Researcher: The site on this target, the bacterial chaperone DnaK, poses a mixed chemical problem. A β-strand offers its backbone for pairing, greasy side chains lie around it, and arginines, a lysine and acids ring the patch. A binder has to satisfy all three. The target chain is MRSTAGDNRLGGDDFDQVIIDHLVAEFKKENGIDLSKDKMALQRLKKDAAEKAKKDLSGVSSTQISLPFITAGEAGPLHLELTLTRAKFEELSADLVERTMTPVRQSLKDAGLSASEIDKVILVGGSTRIPAVQEAIKKETGKEPHKV
The 78-residue minibinder we start from is MFVFLSREGGHEFKELMRDIYALAYELARLEEEGVSVDERVRVVRRAARRMLRKHSIVKSISIVDDGENVTILVRQKQ

The predicted pose of the binder on its target:
């Protein structure tokens, strides 16, 4: 299969999009406005919120997302205020993490290797900085992965 | 991209690890430069063949490309 940038396997953008979708859904619940129809709002969601939150959650267990004047409502400007926890991010991204693990499991099966036969695991790529991905690999192989 | 090594230890393992890390950094640069997945896979395959020839402790290198991910499995000799 030919792949482009932005598919689900190694791109950090897919994890950003999970956060963006969550923010759009929560803002719509609270304000009745669908930010996904506003290109400028989407750019702010990606650049000012999602990328930062993803980076923060690599090191801390929660982050505060605050985007003032994200759009206009009937009574004036509206703001996005939301706390995103690592636990929630992991819940939202579980499908992506599983997609990462499928070829890992298949490769071990094809090679006839058990976890006890693996001495070293090396992770390469931006998605390997996601704690949930690191933990899934550790659980599968029994080894603390070395990250590049 | 994931690289699994089936055995660890010794001076020859450290030399293999240097080559693995060099490949990892090269792949990261190619991705940043926008090089296609297909071209990056070809780089991996060439590097794997070189490592197999260079490192006598390597029994085999298997590359699994499912179109979404490339997995490299290195097996060492007994």
């Amino acid at each position: 299969m030919r792949s482009t940038a932005g598919d689900n396997r190694l791109g950090g953008d897919d994890f950003d999009q999970v956060i963006i979708d969550h923010l759009v859904a929560e803002f719509k619940k609270e304000n009745g406005i669908d930010l996904s129809k506003d290109k400028m709002a989407l750019q702010r969601l990606k650049k000012d919120a999602a990328e930062k939150a993803k980076k923060d959650l690599s090191g801390v267990s929660s982050t505060q997302i605050s985007l003032p004047f994200i759009t206009a409502g009937e009574a004036g400007p509206l703001h996005l205020e939301l706390t995103l926890t690592r636990a929630k991010f992991e819940e939202l991204s579980a499908d992506l993490v599983e997609r990462t693990m499928t070829p890992v499991r298949q490769s071990l099966k094809d090679a006839g290797l058990s976890a006890s036969e693996i001495d070293k695991v090396i992770l390469v790529g931006g998605s390997t900085r996601i704690p949930a991905v690191q933990e899934a690999i550790k659980k599968e192989t029994g080894k603390e992965p070395h990250k590049v | 991209m994931f690289v699994f090594l089936s055995r660890e230890g010794g001076h020859e393992f450290k030399e293999l690890m240097r080559d693995i890390y060099a490949l990892a950094y090269e792949l990261a640069r190619l991705e940043e430069e926008g090089v296609s997945v297909d071209e990056r896979v070809r780089v991996v395959r060439r590097a794997a063949r070189r490592m197999l020839r260079k490192h006598s402790i390597v029994k085999s290198i298997s590359i699994v490309d499912d179109g979404e991910n490339v997995t490299i499995l290195v097996r060492q000799k007994q």
How does it sit there?

Modeller: Everything here, structures and outcomes alike, is computed from modelled complexes, not measured. In the model, the binder's first strand pairs with the target strand: Met1, Val3 and Leu5 exchange backbone hydrogen bonds with Val124, Ile122 and Asp119/Lys120. The binder's Phe2 and Phe4 fill a greasy pocket that includes target Val104. Its helix 1 lies over Lys120, Ile122, His146 and Val148, and its Glu68 forms a salt bridge with target Arg99.

Researcher: The first step changes neighbours in strand 1, L5N + S6A. What happens?

Modeller: The pair is expected to hurt, so the parent stays. In the parent, Leu5 pairs with Asp119 and Lys120 through its backbone, and Ser6 rests on target Leu113. The variant gives no pose reliable enough to read. Asn is more polar than Leu, which may suit this strand poorly, but the two changes can't be separated.

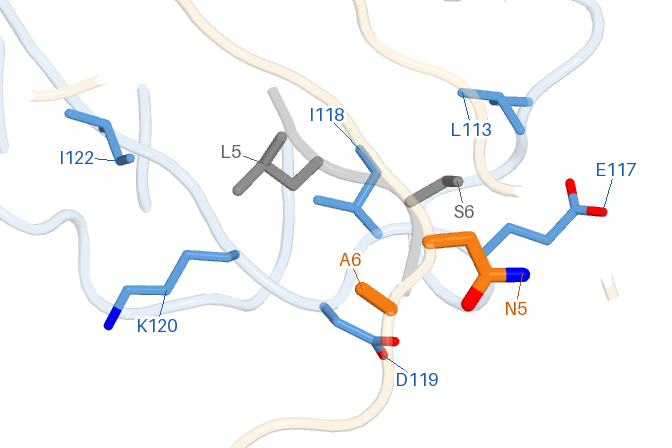
L5N + S6A laid onto the earlier pose, old side chains gray, new ones orange, and target residues including Leu113, Asp119 and Lys120 blue. The close-ups each come from a single predicted structure, whose polar contacts are dashed; some don't hold up in repeat predictions, and the text doesn't count them.

Researcher: Next is V37E + L73Y, one change in helix 2 and one in strand 3. Does either matter?

Modeller: Predicted binding is essentially unchanged, and the parent is kept. Val37 packs against target Arg9, and Leu73 against Ala111 and Leu113. Glu could in principle attract Arg9, but the variant's contacts aren't resolved, so nothing here explains the tie.

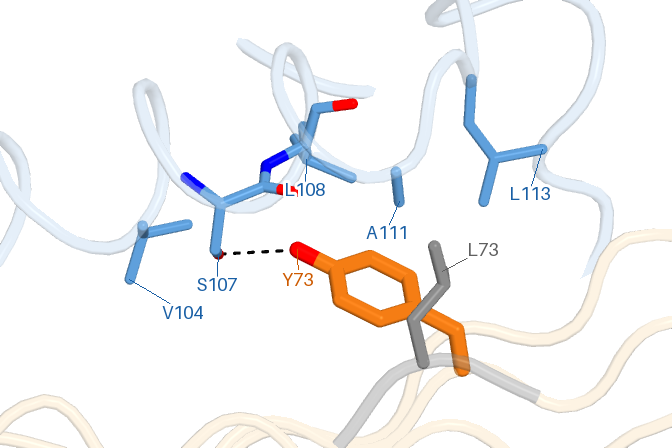
L73Y, shown near target Val104, Ser107, Leu108, Ala111 and Leu113.

Researcher: Now E8Y + Y21F: an acid in the loop after strand 1 becomes aromatic, and a helix 1 Tyr loses its hydroxyl.

Modeller: This variant far outperforms the parent in silico and replaces it. Glu8 had a backbone hydrogen bond to Asp119 and packed on it; Tyr8 shows no steady contact. Phe21 keeps Tyr21's packing on Ile122 and His146. Elsewhere, the binder's Asp66 now meets Pro103, Glu68 pairs with Leu10 through the backbone, and the Asn69 side chain bonds to the backbone of Thr100. Removing a negative charge beside Asp119 may help, though the changes share the credit.

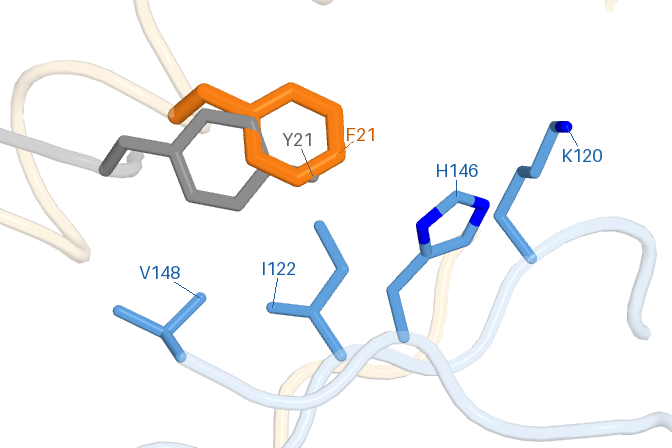
Y21F, with target Lys120, Ile122, His146 and Val148.

Researcher: With Tyr8 and Phe21 in the parent, the step is A24F + V64Y. Both put a large ring where a smaller side chain was.

Modeller: Predicted affinity falls steeply, so the parent stands. Ala24, on helix 1, packs on target Val148, while Val64, on strand 2, only grazes Ser107. No dependable pose emerges for the variant. Crowding is a plausible reason, but which ring is at fault remains open.

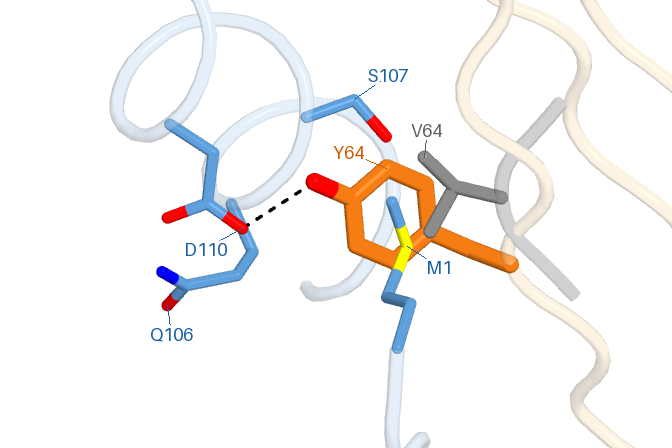
V64Y, with target Met1, Gln106, Ser107 and Asp110.

Researcher: Then take position 24 alone, with a flexible side chain: A24M.

Modeller: It scores far below the parent, which is retained. This time the change is isolated. Ala24 sits against Val148, and the model can't place the Met variant with confidence. The likely inference is that there is little room for a longer side chain here.

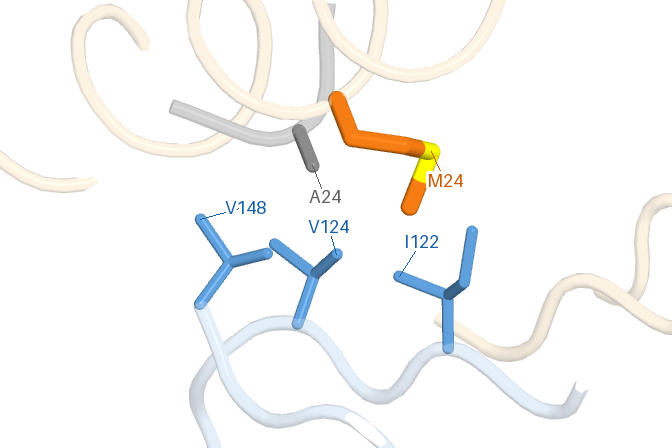
A24M, beside target Ile122, Val124 and Val148.

Researcher: One helical turn or so earlier, M17V trims a side chain lying over target Lys120.

Modeller: That change is expected to help, and Val17 joins the parent. It still packs on Lys120. The other shifts are mixed: Leu73 gains Leu108, while Ala24 loses its packing on Val148, Asp38 its salt bridge with Arg9, and Glu68 its backbone bond with Leu10. With more contacts lost than gained, they don't explain the improvement.

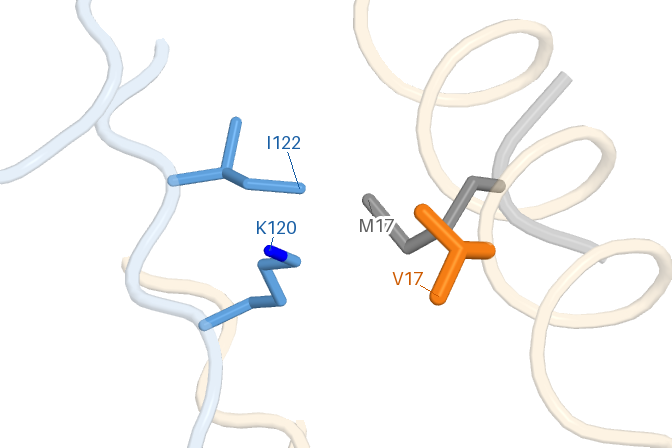
M17V, with target Lys120 and Ile122.

Researcher: The next step is L5S + A24H, returning to two positions already probed.

Modeller: Predicted binding is greatly reduced, and the parent holds. Leu5 pairs with Asp119 and Lys120 and also packs on Lys120; Ala24 now lightly touches Ile122, Val124 and Val148. The variant's pose is too uncertain to interpret. Ser offers less greasy surface than Leu, and His is bulkier than Ala, so either could contribute.

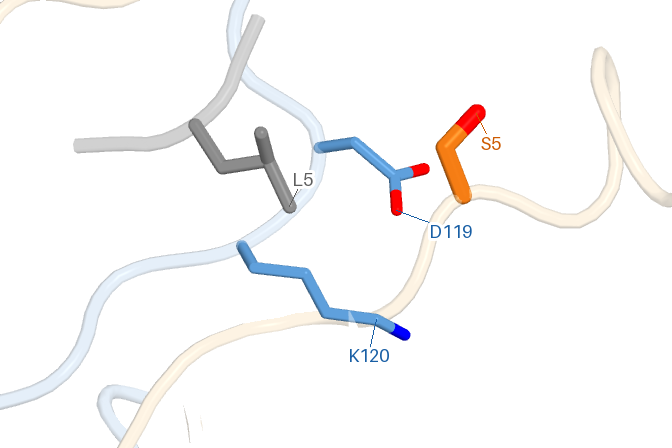
L5S laid onto the earlier pose, with target Asp119 and Lys120.

Researcher: What if position 5 goes large instead, with L5W alone?

Modeller: L5W falls far below the parent in silico and is dropped. Trp is greasy, so lost hydrophobicity can't be the whole story at this position. Its size may not fit where Leu5 packs on Lys120 beside the paired backbones, though no trustworthy pose shows how.

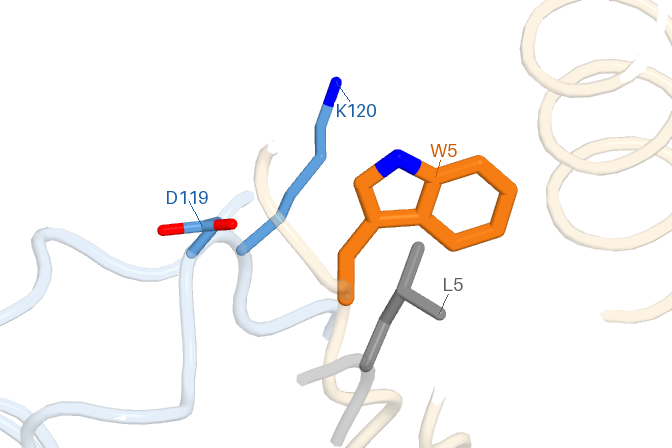
L5W, with target Asp119 and Lys120.

Researcher: Now V3A + F21Y, which shrinks a strand 1 side chain and puts the helix 1 hydroxyl back.

Modeller: The double change is expected to hurt badly, so Val3 and Phe21 remain. Val3 pairs with Ile122 and packs on it; Phe21 packs on Ile122 and His146. Ala covers less of Ile122, and Tyr brings a polar group back to a largely greasy contact. The losses can't be apportioned, and the variant's contacts are unresolved.

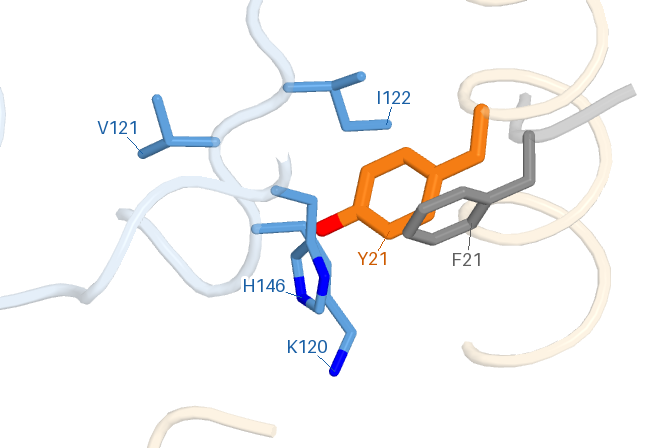
F21Y laid onto the earlier pose, with target Lys120, Val121, Ile122 and His146.

Researcher: L5A keeps position 5 nonpolar but small. Does that work?

Modeller: Predicted affinity drops sharply, and the parent keeps Leu5. Ala can still offer its backbone to Asp119 and Lys120, but has much less side chain to lay on Lys120. Taken with L5W, this suggests that side-chain size matters here as well as greasiness.

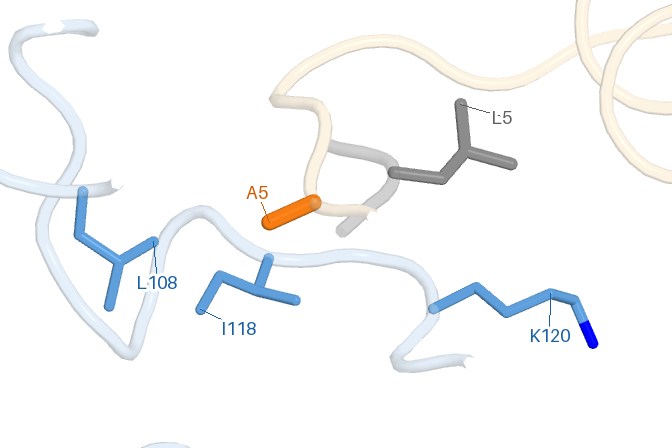
L5A, with target Leu108, Ile118 and Lys120.

Researcher: Consider V64N + G67Q, on strand 2 and the loop beyond it, close to target Ser107 and Arg9.

Modeller: It scores far below the parent, which is unaltered. Val64 packs on Ser107, and Gly67 just brushes Asn8 and Arg9. Asn gives up Val's greasy surface, a possible cause, but Gln67 changes at the same time and the model settles on no clear pose.

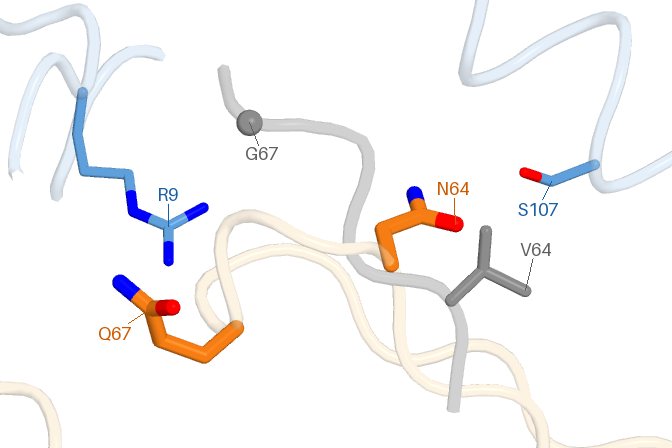
V64N + G67Q laid onto the earlier pose, with target Arg9 and Ser107.

Researcher: F2L + G67L swaps a pocket-filling ring for a smaller greasy side chain, and changes that glycine again.

Modeller: The pair strongly underperforms in silico, so Phe2 and Gly67 stay. Phe2 reaches Thr100, Val104, Leu123, Thr128, Val133 and Ile137. Leu is also hydrophobic but would probably fill less of that space. Gly67 has only slight contacts, yet its share of the loss is unknown.

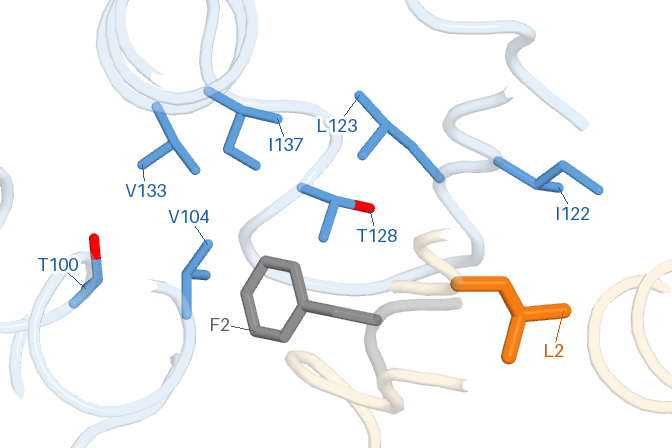
F2L, with target residues including Thr100, Val104, Leu123 and Ile137.

Researcher: L5I + E31P comes next: a near relative of Leu in strand 1, and a proline in helix 1.

Modeller: Predicted binding is much reduced, and neither change is kept. Glu31 has a salt bridge with Arg129, a side-chain hydrogen bond to the backbone of Gly126, and packing on Gly125. Proline can supply neither the charge nor that hydrogen bond, a likely cost. L5I therefore gets no clean test.

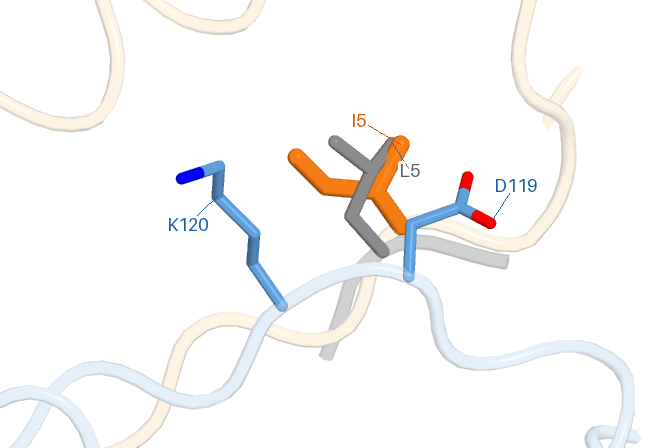
L5I, with target Asp119 and Lys120.

Researcher: A24M returns in the current parent, joined by a strand 3 change: A24M + N69Q.

Modeller: The combination is expected to hurt severely, and the parent survives. Asn69 hydrogen-bonds to target Ser127, and the longer Gln may not keep that contact. But A24M alone already fails in the earlier parent, so this step says little about N69Q.

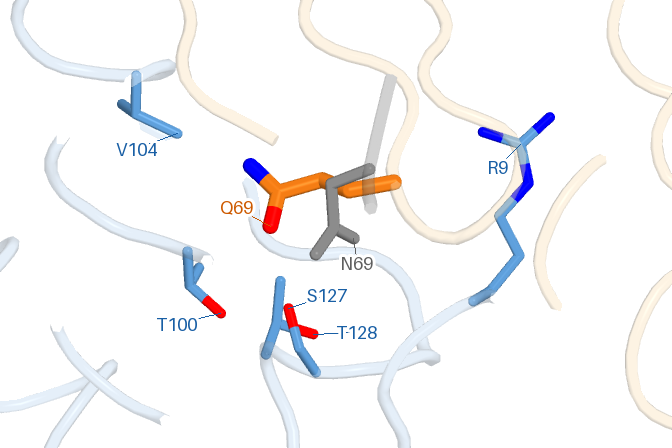
N69Q laid onto the earlier pose, with target Arg9, Thr100, Val104, Ser127 and Thr128.

Researcher: F4Y + D38E makes two conservative changes: a hydroxyl on a strand 1 ring, and a longer acid in helix 2.

Modeller: Conservative or not, the variant ranks far below the parent, which is retained. Phe4 packs among Val104, Leu108, Ile118, Val121 and Thr141, whereas Asp38 has no steady contact in this parent. A hydroxyl entering a mostly greasy pocket is the likelier problem, though not an isolated one.

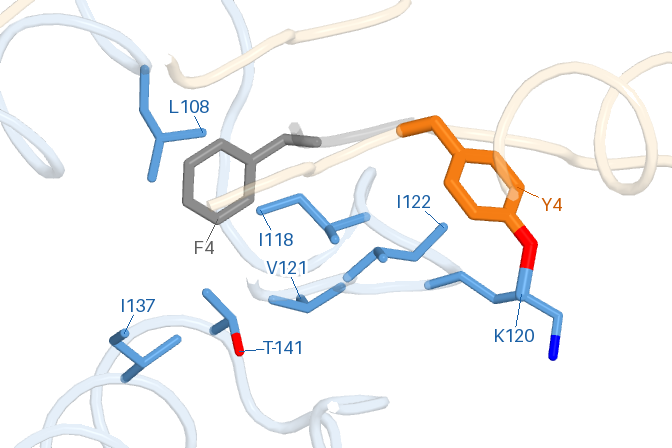
F4Y, with target residues including Leu108, Ile118, Val121 and Thr141.

Researcher: And S6I + D19E: a greasy, branched side chain at the end of strand 1, and a longer acid on helix 1?

Modeller: Predicted binding is improved, and both changes enter the parent. Ser6 barely grazed the target; Ile6 pairs with Asp119 and Lys120 through its backbone and packs on Lys120. The pose shifts too: Phe2 takes over Met1's pairing with Val124, and Met1 moves onto Thr100 and Val133. Residue 19 touches nothing steadily before or after, so Ile6's added greasy surface is the likelier source, though not a proven one.

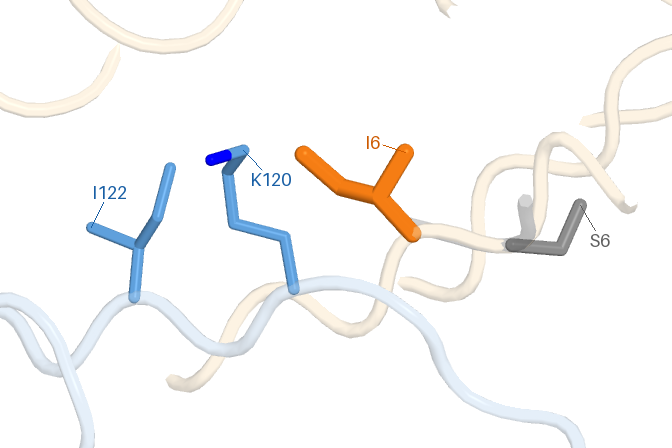
S6I, the old binder laid onto the new pose, with target Lys120 and Ile122.

Researcher: So which design finishes best?

Modeller: This last parent, carrying E8Y, M17V, D19E, Y21F and S6I. It is predicted to be far better than the start, with a confident modelled interface. Its sequence is MFVFLIRYGGHEFKELVREIFALAYELARLEEEGVSVDERVRVVRRAARRMLRKHSIVKSISIVDDGENVTILVRQKQ

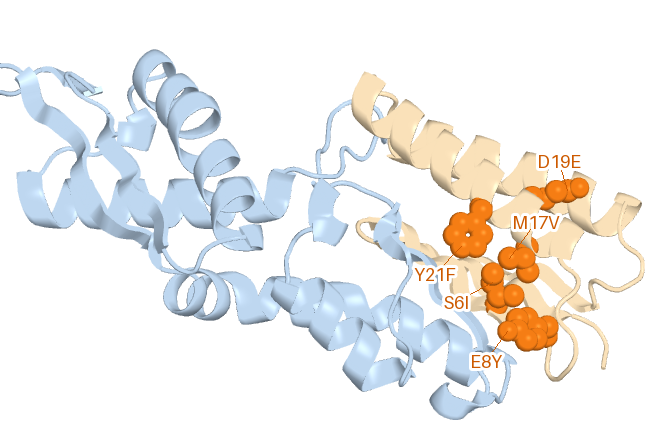
The whole final complex, target pale blue and binder pale orange, with side chains that differ from the start as orange spheres.

Researcher: What does this target want from a binder, then?

Modeller: The predictions favor a greasy first strand that pairs with the target's strand. In the final pose, Phe2, Phe4 and Ile6 pair with Val124, Ile122 and Asp119/Lys120, while Met1, Val3 and Leu5 face the pocket around Thr100, Val104, Leu108, Val121 and Leu123. Leu5 looks least replaceable: Ala and Trp each fail alone, and Asn, Ser and Ile fail in company. Those tests, like the ones at Phe2, Val3 and Phe4, predate the shifted pose, so they carry over with some doubt.

On helix 1, the predictions favor a small residue at 24, since Met fails alone and Phe and His fail in pairs. They also favor Val17 over Met, and probably Phe21 over Tyr, to cover Lys120, Ile122 and His146. Val64 seems better left greasy and modest in size.

Around the rim, charge should be matched: binder Asp38 and Asp65 with Arg9, Glu68 with Arg2 and Arg99, and Arg7 with Glu117. Glu68 also lies near Asp14, a possible cost. Avoid bulk at 24, and be wary of polar groups in the greasy pocket, proline at 31 and an acid at 8, where the evidence comes only from paired changes.